# Nanobody variants against an HTH bat-type domain-containing protein

The target is an HTH bat-type domain-containing protein.

Target sequence: MWVMKLSLDSKGQFLGRMAIRHHVSMTGYPLSYYKDGKWLYLVACGFMFGREKDKKAMLRDVKKQPEFVRMETKDDFAISVTRQPLFSEPVYDGRIIRLEPVIINHKEKRHIWHLASFDKKLLMNVLVFAKKYLGAELLKLKEEKISNISITRLLPELTKKQKHALEIAINNGYYDYPKKINMETLAKMMHISYSTYQAHLKKAEGKLLPSVYKEL

Starting nanobody, numbered sequentially rather than by an antibody scheme: EVQLVESGGGLVQPGGSLRLSCAASGRTDNIVEMAWYRQAPGKGRELVAGISIFGFPFYADSVKGRFTISRDNAKNTLYLQMNSLRPEDTAVYYCAAASADKIWELLGEIFGYNYWGQGTLVTVSS

Co-folded model of the target and the binder:
């Protein structure tokens, strides 16, 4: 499939503006969409992260906006229908899938879109639209085989060094049984001490393993 | 600035046809959507049909199957082909356009169109 990753300005997105205004970070996954009259309707789900006071204020504000159609919430999870101008239709084609949820960080003010399609032209139409109107920056566009789709959770953020330490451990069989590499060799690959490498790897494991365990 | 000039209105019998035109001039490079609205005497303006720069049309239920909207992007001209006209289609027809900056700032805006023509009268009577 063709795979495209974009970074977009959150200020150009309805939920991005709500996130920034109310200091609430969110995940969002577009489930479906439909056209009716001059509107494109988006059915999406996601999670809210922040202070309870801020989340409640955001939900009240969202309900006042012209983009709002309906919403159901339970705890920090929401399912919503919102609407936008039909002008945005190039983004919402049934032949385009999302490989992971949109992540909206209210401090970074950026959205990440991770899209795939068998038809490169559909992704190029999104890119042209997003560059012109959504402040998009192309991060990746390439043909590759997809092995998995992440649709259900926000994973903990790793530092660049924590992510790199974990990546080389995985790719070199550190987690295989029996292990195919030791930490001393991995530390040398990163050009750092054993103790520094171990700290990065243990911090990465300590963030990820409890989070994944909760979903078992 | 964008200027919109409608033409092609007139008197027609029920079941007849008309073709409306709207010429757009000025800074038209930022226009991302155009539409036709109509206003009957004593009523508010209502959407008839619209089309994006990507060629995706939409219609009011009352005109579906009878009216066809189209846009010539090279000429910056919007068309409305009106077939099987009825007395209730009698109205002043307005051309409207939305710029890219206005359409994304629709929050709290009723119609999202920031440019309007003067209108052309269509009368359908026997």
């Amino acid at each position: 499939m063709w795979v495209m990753k974009l970074s977009l300005d959150s200020k150009g997105q309805f939920l991005g503006r709500m996130a920034i205004r109310h200091h609430v970070s969110m995940t969002g996954y577009p489930l479906s969409y439909y056209k009716d009259g001059k509107w494109l309707y988006l059915v999406a789900c996601g999670f809210m992260f922040g202070r309870e006071k801020d989340k409640k204020a955001m939900l009240r504000d969202v309900k006042k906006q012209p983009e709002f159609v309906r919403m159901e919430t339970k705890d920090d999870f929401a399912i919503s229908v919102t609407r936008q101008p039909l002008f945005s239709e190039p983004v919402y084609d049934g032949r385009i899938i999302r490989l992971e949820p949109v992540i909206i960080n209210h401090k970074e003010k950026r959205h990440i879109w991770h899209l795939a399609s068998f038809d490169k032209k559909l992704l190029m139409n999104v890119l042209v639209f997003a560059k012109k109107y959504l402040g998009a920056e192309l991060l990746k566009l390439k043909e590759e085989k997809i092995s998995n789709i992440s649709i259900t959770r926000l994973l903990p953020e790793l530092t660049k060094k924590q992510k790199h330490a974990l990546e080389i451990a995985i790719n070199n069989g550190y987690y295989d049984y029996p292990k195919k590499i030791n930490m001393e060799t991995l530390a040398k690959m990163m050009h750092i001490s054993y103790s520094t490498y171990q700290a990065h790897l243990k911090k990465a494991e300590g963030k990820l393993l409890p989070s994944v365990y909760k979903e078992l | 600035e964008v200027q919109l000039v409608e033409s092609g209105g007139g008197l027609v019998q029920p079941g007849g046809s008309l073709r409306l035109s709207c010429a757009a001039s000025g800074r038209t490079d930022n226009i991302v959507e155009m539409a036709w609205y109509r206003q009957a005497p004593g009523k508010g303006r209502e959407l008839v049909a619209g089309i994006s720069i990507f060629g995706f049309p939409f219609y009011a239920d009352s005109v579906k199957g009878r009216f066809t909207i189209s846009r010539d992007n090279a000429k910056n001209t919007l068309y409305l082909q009106m077939n099987s006209l009825r007395p209730e289609d009698t109205a002043v027809y307005y051309c409207a356009a939305a710029s890219a900056d206005k359409i994304w700032e629709l929050l709290g805006e009723i119609f999202g169109y920031n440019y309007w023509g003067q209108g052309t009268l269509v009368t359908v009577s026997s």

All structures here are computed models, and the binding outcomes drawn from them are predictions, not measurements.

## Round 1: S52T

The substitution S52T adds a methyl group to a CDR2 serine that only grazes target F87. After S52T, the binder is predicted to bind tighter. T52 rests against target L86, suggesting that the extra carbon supplies useful nonpolar contact. The substitution is kept.

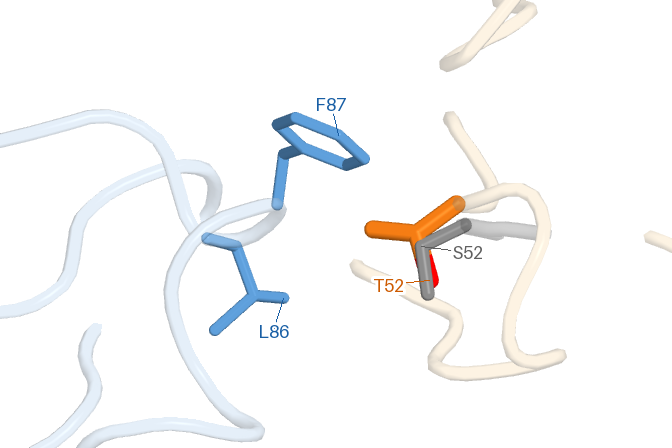
S52T beside target L86 and F87, with the old side chain gray, the new one orange and target residues blue. Each close-up shows one of several predicted models, with close polar atoms joined by dashes; the description keeps to bonds found in a majority of the models.

## Round 2: V32I, W104D and L106A

Binder V32, in CDR1, touches target F87 and Y133. In CDR3, W104 meets target P85 and F87, while L106 meets target W39 and E67. Under V32I, W104D and L106A, predicted binding is far worse. The model cannot place this variant reliably, so contacts offer no explanation. All three are dropped.

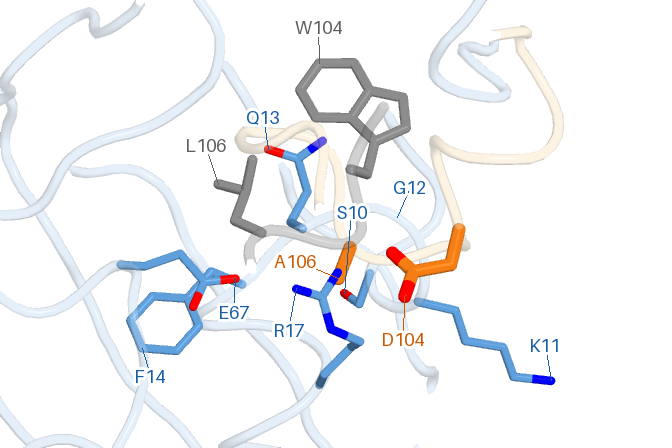
W104D and L106A laid onto the earlier pose, near target Q13, F14, R17 and E67.

## Round 3: F56T and L106M

F56T replaces a CDR2 ring lying against target E89, and L106M alters the leucine beside target W39 and E67. This variant's computed binding is stronger than that of the best design so far. Binder T56 and T52 both now hydrogen-bond to E89, and M106 additionally reaches target P66 and P85. Hydroxyls plausibly suit a carboxylate better than a phenyl ring does, although either substitution could account for the gain. Both carry forward.

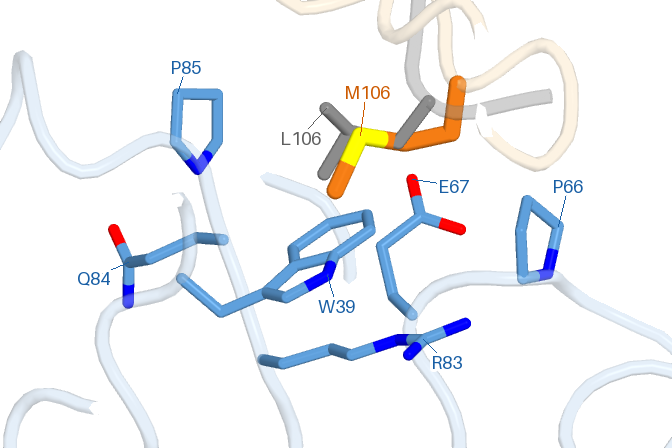
L106M among target W39, P66, E67 and P85.

## Round 4: E33L and M106A

E33L removes a CDR1 charge at the fringe of target L86 and F87, while M106A shortens the side chain spanning target W39, P66, E67 and P85. For the binder carrying both, modelled association is strongly disfavored relative to the best design so far. The pose shifts, and neither new residue holds a lasting contact. Binder T52 loses its bond to target E89, and binder W104 leaves target F87. The damage appears to spread across the interface, and the pair is discarded.

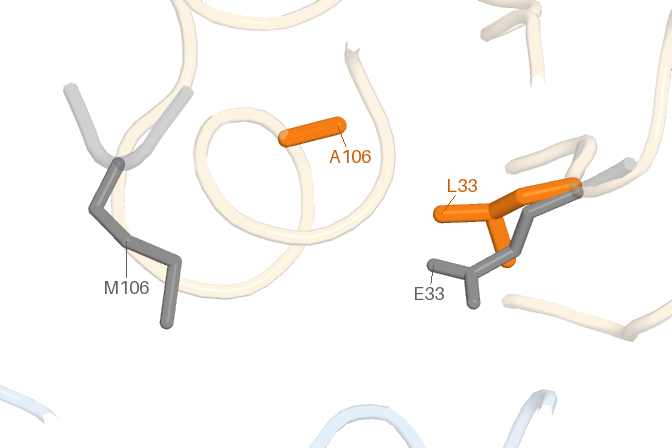
M106A and E33L, with the old binder laid onto the new pose and no target residue near enough to draw.

## Round 5: M106L, E109P and F111G

In CDR3, M106 covers the target patch around W39, the E109 backbone hydrogen-bonds to target K38, and F111 leans on target W39 and P85. After M106L, E109P and F111G, the binder is expected to bind tighter. L106 retains methionine's partners, P109 only brushes K38, and G111 has no stable contact. Meanwhile, binder E33 settles against target F87 and hydrogen-bonds to its backbone. Proline and glycine may reshape the loop and reseat the binder, but no substitution is isolated. All three are kept.

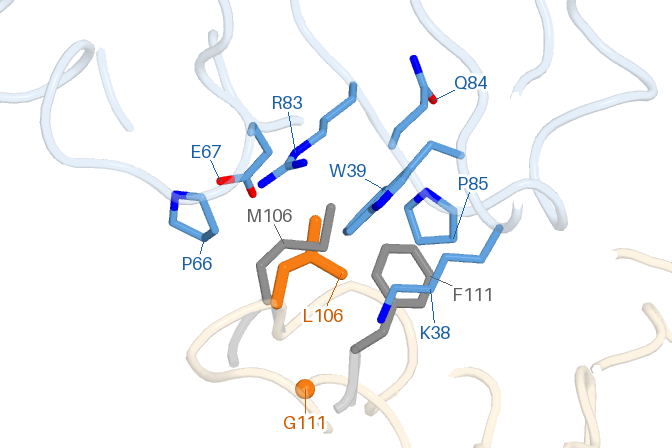
M106L and F111G near target K38, W39, P66, E67 and P85.

## Round 6: F54L and L106K

Binder F54, in CDR2, contacts target F87, E89, P90 and F129, while binder L106 occupies the W39 patch. Under F54L and L106K, predicted binding is much worse. L54 retains only P90, K106 finds no steady partner, and binder E33 releases target F87. Both the missing ring and a charge beside a largely nonpolar patch may contribute. Neither is retained.

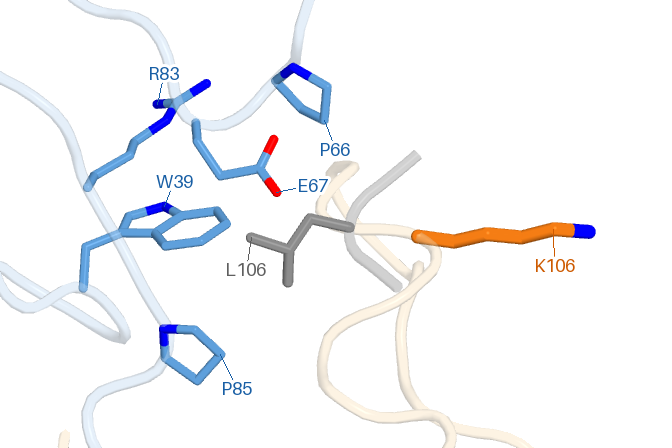
L106K with target W39, P66, E67 and P85.

## Round 7: F54Y and L106Y

F54Y adds a hydroxyl to the ring touching target F87, E89, P90 and F129, and L106Y puts a ring on the W39 patch. This variant's computed binding is weaker than that of the best design so far. Y54 loses F129, while Y106 keeps target W39 and P85 but loses P66 and E67. Tyrosine probably fits one or both sites less closely, and the pair is set aside.

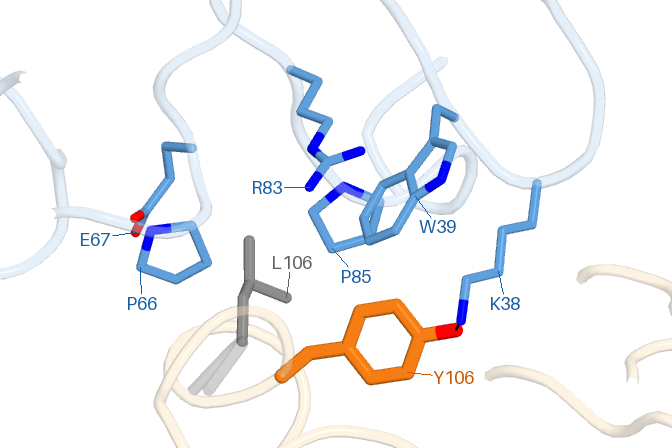
L106Y beside target K38, W39, P66, E67 and P85.

## Round 8: V32T

V32T exchanges a methyl for a hydroxyl where CDR1 meets target F87 and Y133. For the binder carrying V32T, association is predicted to be disfavored relative to the best design so far. T32 keeps F87 but loses Y133. Because the two side chains have similar shapes, polarity against these aromatic rings is the likely cost. Valine stays.

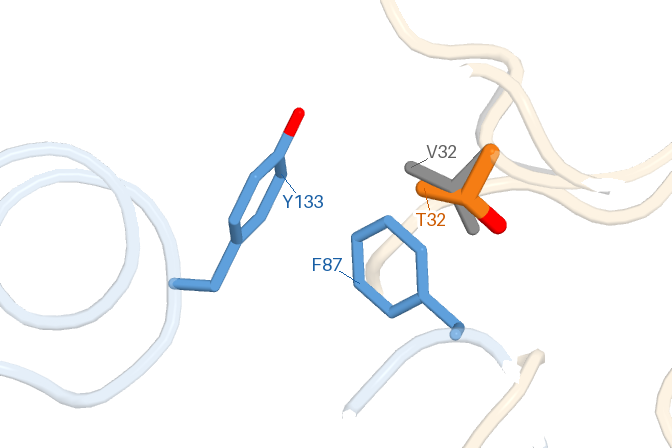
V32T next to target F87 and Y133.

## Round 9: I103M and W104L

The CDR3 neighbors I103 and W104 both contact target P85 and F87, and W104 also reaches S88. After I103M and W104L, the binder is predicted to bind far more loosely. M103 preserves both contacts, whereas L104 holds only F87, and binder E33 disengages from that residue. Losing the broad indole ring is a plausible cause, though methionine may contribute. Both substitutions are dropped.

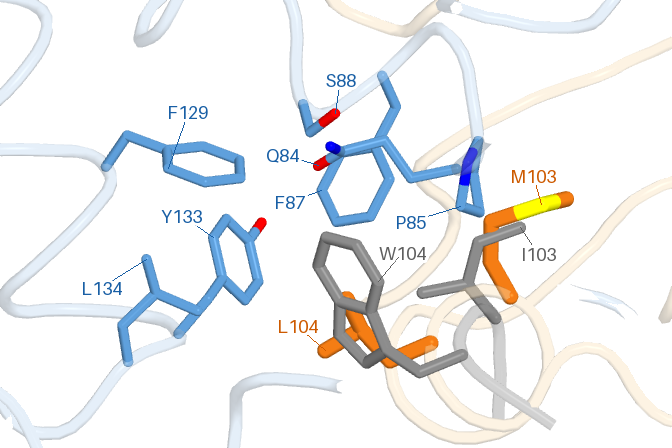
W104L and I103M near target P85, F87, S88, F129 and Y133.

## Round 10: W104D

W104D alone puts a small acid in place of the ring covering target P85, F87 and S88. Under this substitution, modelled binding is far worse. D104 makes no persistent contact, binder E33 loses target F87, and framework L47 loses target K38. New contacts by binder L107 do not compensate. Aspartate presumably lacks the reach and nonpolar surface this site favors, and tryptophan remains.

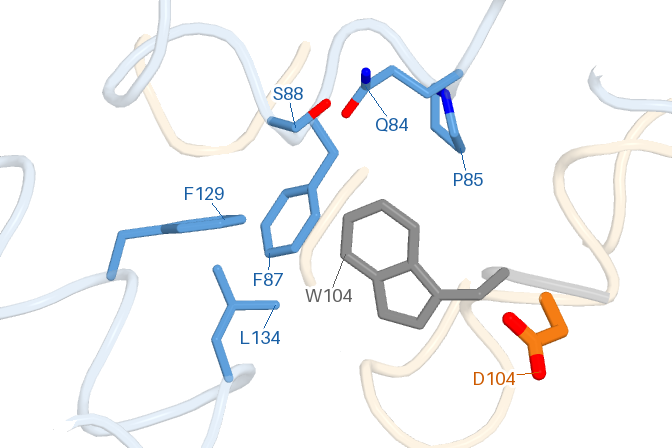
W104D with target P85, F87, S88, F129 and L134.

## Round 11: W104R

W104R replaces the same ring on target P85, F87 and S88 with a long, positive side chain. This variant's predicted binding is much weaker than that of the best design so far. R104 forms a salt bridge with target E67 but lies near the like charge of target R17, and binder E33 and L47 again lose their contacts. Since either charge fares badly, lost ring packing is the likely common cause. Arginine is not adopted.

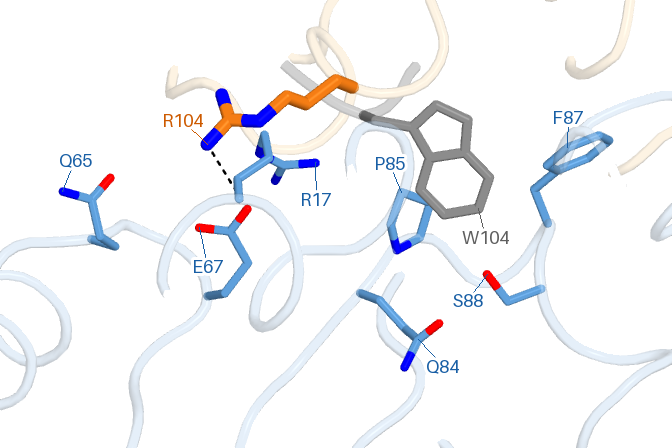
W104R among target R17, E67, P85, F87 and S88.

## Round 12: V32I, T52V and T56F

V32I enlarges the side chain against target F87 and Y133, while T52V and T56F remove the hydroxyls bonded to target E89. For the binder carrying all three, computed association is heavily disfavored relative to the best design so far. No dependable pose emerges, so blaming the missing hydroxyls remains conjecture. None carries forward.

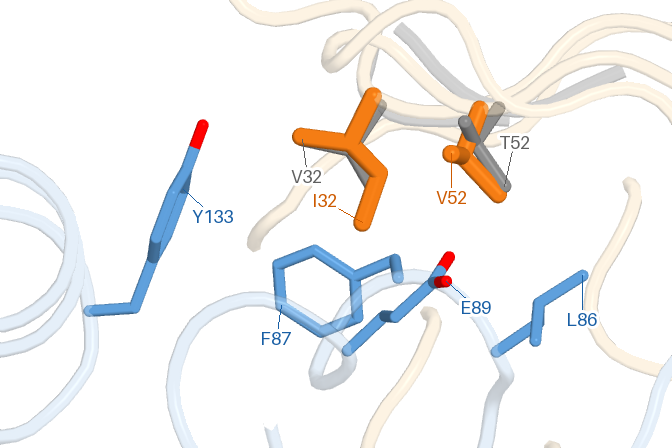
T52V and V32I with target L86, F87, E89 and Y133.

## Round 13: T56V and W104I

Binder T56 hydrogen-bonds to target E89, and binder W104 lies across target P85, F87 and S88. After T56V and W104I, the binder is expected to bind much more loosely. V56 touches target L86 and E89 without a hydrogen bond, and I104 merely skims target R17. Binder T52 and E33 lose their hydrogen bonds too. Polar and nonpolar losses probably combine, and the pair is discarded.

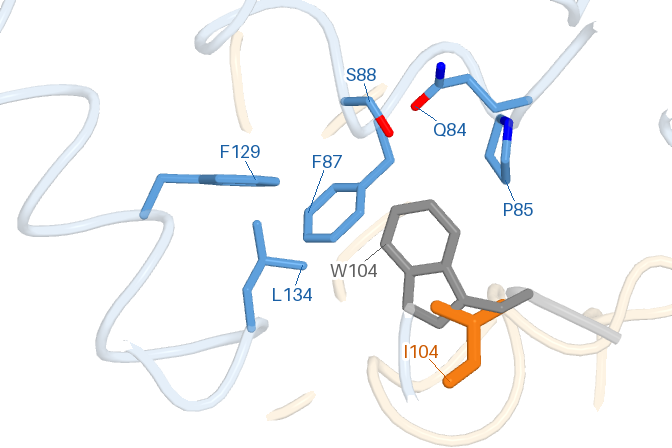
W104I near target P85, F87, S88, F129 and L134.

## Round 14: T52Q, F54Y and A100I

Binder T52 engages target L86 and E89, binder F54 sits by target F87, E89, P90 and F129, and A100 in CDR3 touches target Y133. Under T52Q, F54Y and A100I, predicted binding is far worse. Q52 and I100 gain contact with F87, but Q52 and Y54 lose E89, and binder E33 loses F87. The larger side chains may crowd this region, though their effects cannot be separated. None is kept.

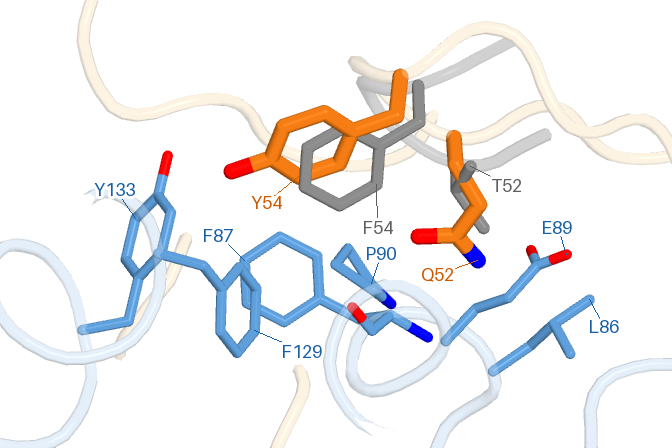
F54Y and T52Q around target L86, F87, E89, P90 and F129.

## Round 15: L106A

L106A trims the CDR3 leucine that contacts target W39, P66, E67 and P85. This variant's modelled binding is weaker than that of the best design so far. A106 has no consistent partner, and binder L107 takes up W39 and E67. Alanine seems too short for the patch, with its neighbor only partly filling in. Leucine stays.

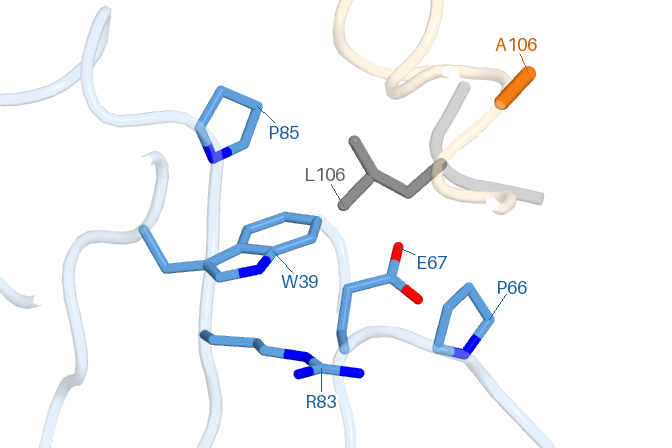
L106A beside target W39, P66, E67 and P85.

## What the target wants from a binder

The best design overall comes from round 5 and is predicted to bind far better than the start. It carries S52T, F56T, E109P and F111G, with position 106 returned to leucine.

Final sequence: EVQLVESGGGLVQPGGSLRLSCAASGRTDNIVEMAWYRQAPGKGRELVAGITIFGTPFYADSVKGRFTISRDNAKNTLYLQMNSLRPEDTAVYYCAAASADKIWELLGPIGGYNYWGQGTLVTVSS

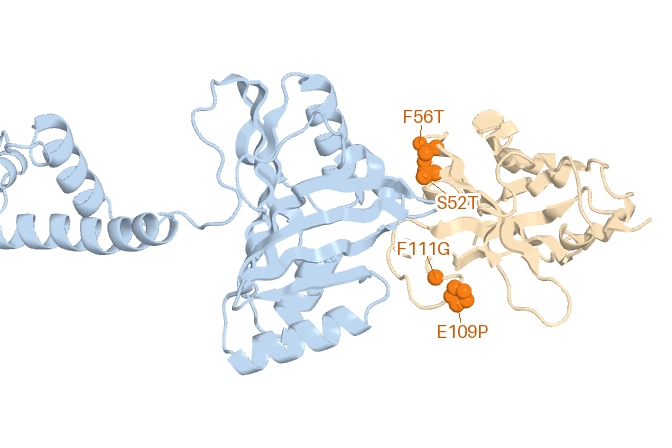
The final complex, with the target pale blue, the binder pale orange and side chains that differ from the start as orange spheres.

The predictions favor a mostly nonpolar surround for target F87, supplied by binder V32, I53, F54, I103 and W104. Single substitutions support tryptophan at 104, valine at 32, and leucine at 106 for the target patch of W39, P66, E67 and P85, which methionine also covers. Support for phenylalanine at 54, proline at 109 and glycine at 111 comes only from combined changes.

The favored polar contacts are hydrogen bonds from binder T52 and T56 to target E89, and from binder E33 to the target F87 backbone. The predictions argue against charge at 104, a hydroxyl at 32 and truncation at 106. Less directly, they also discourage aliphatic replacements at 104, lysine or tyrosine at 106, and added bulk around target F87.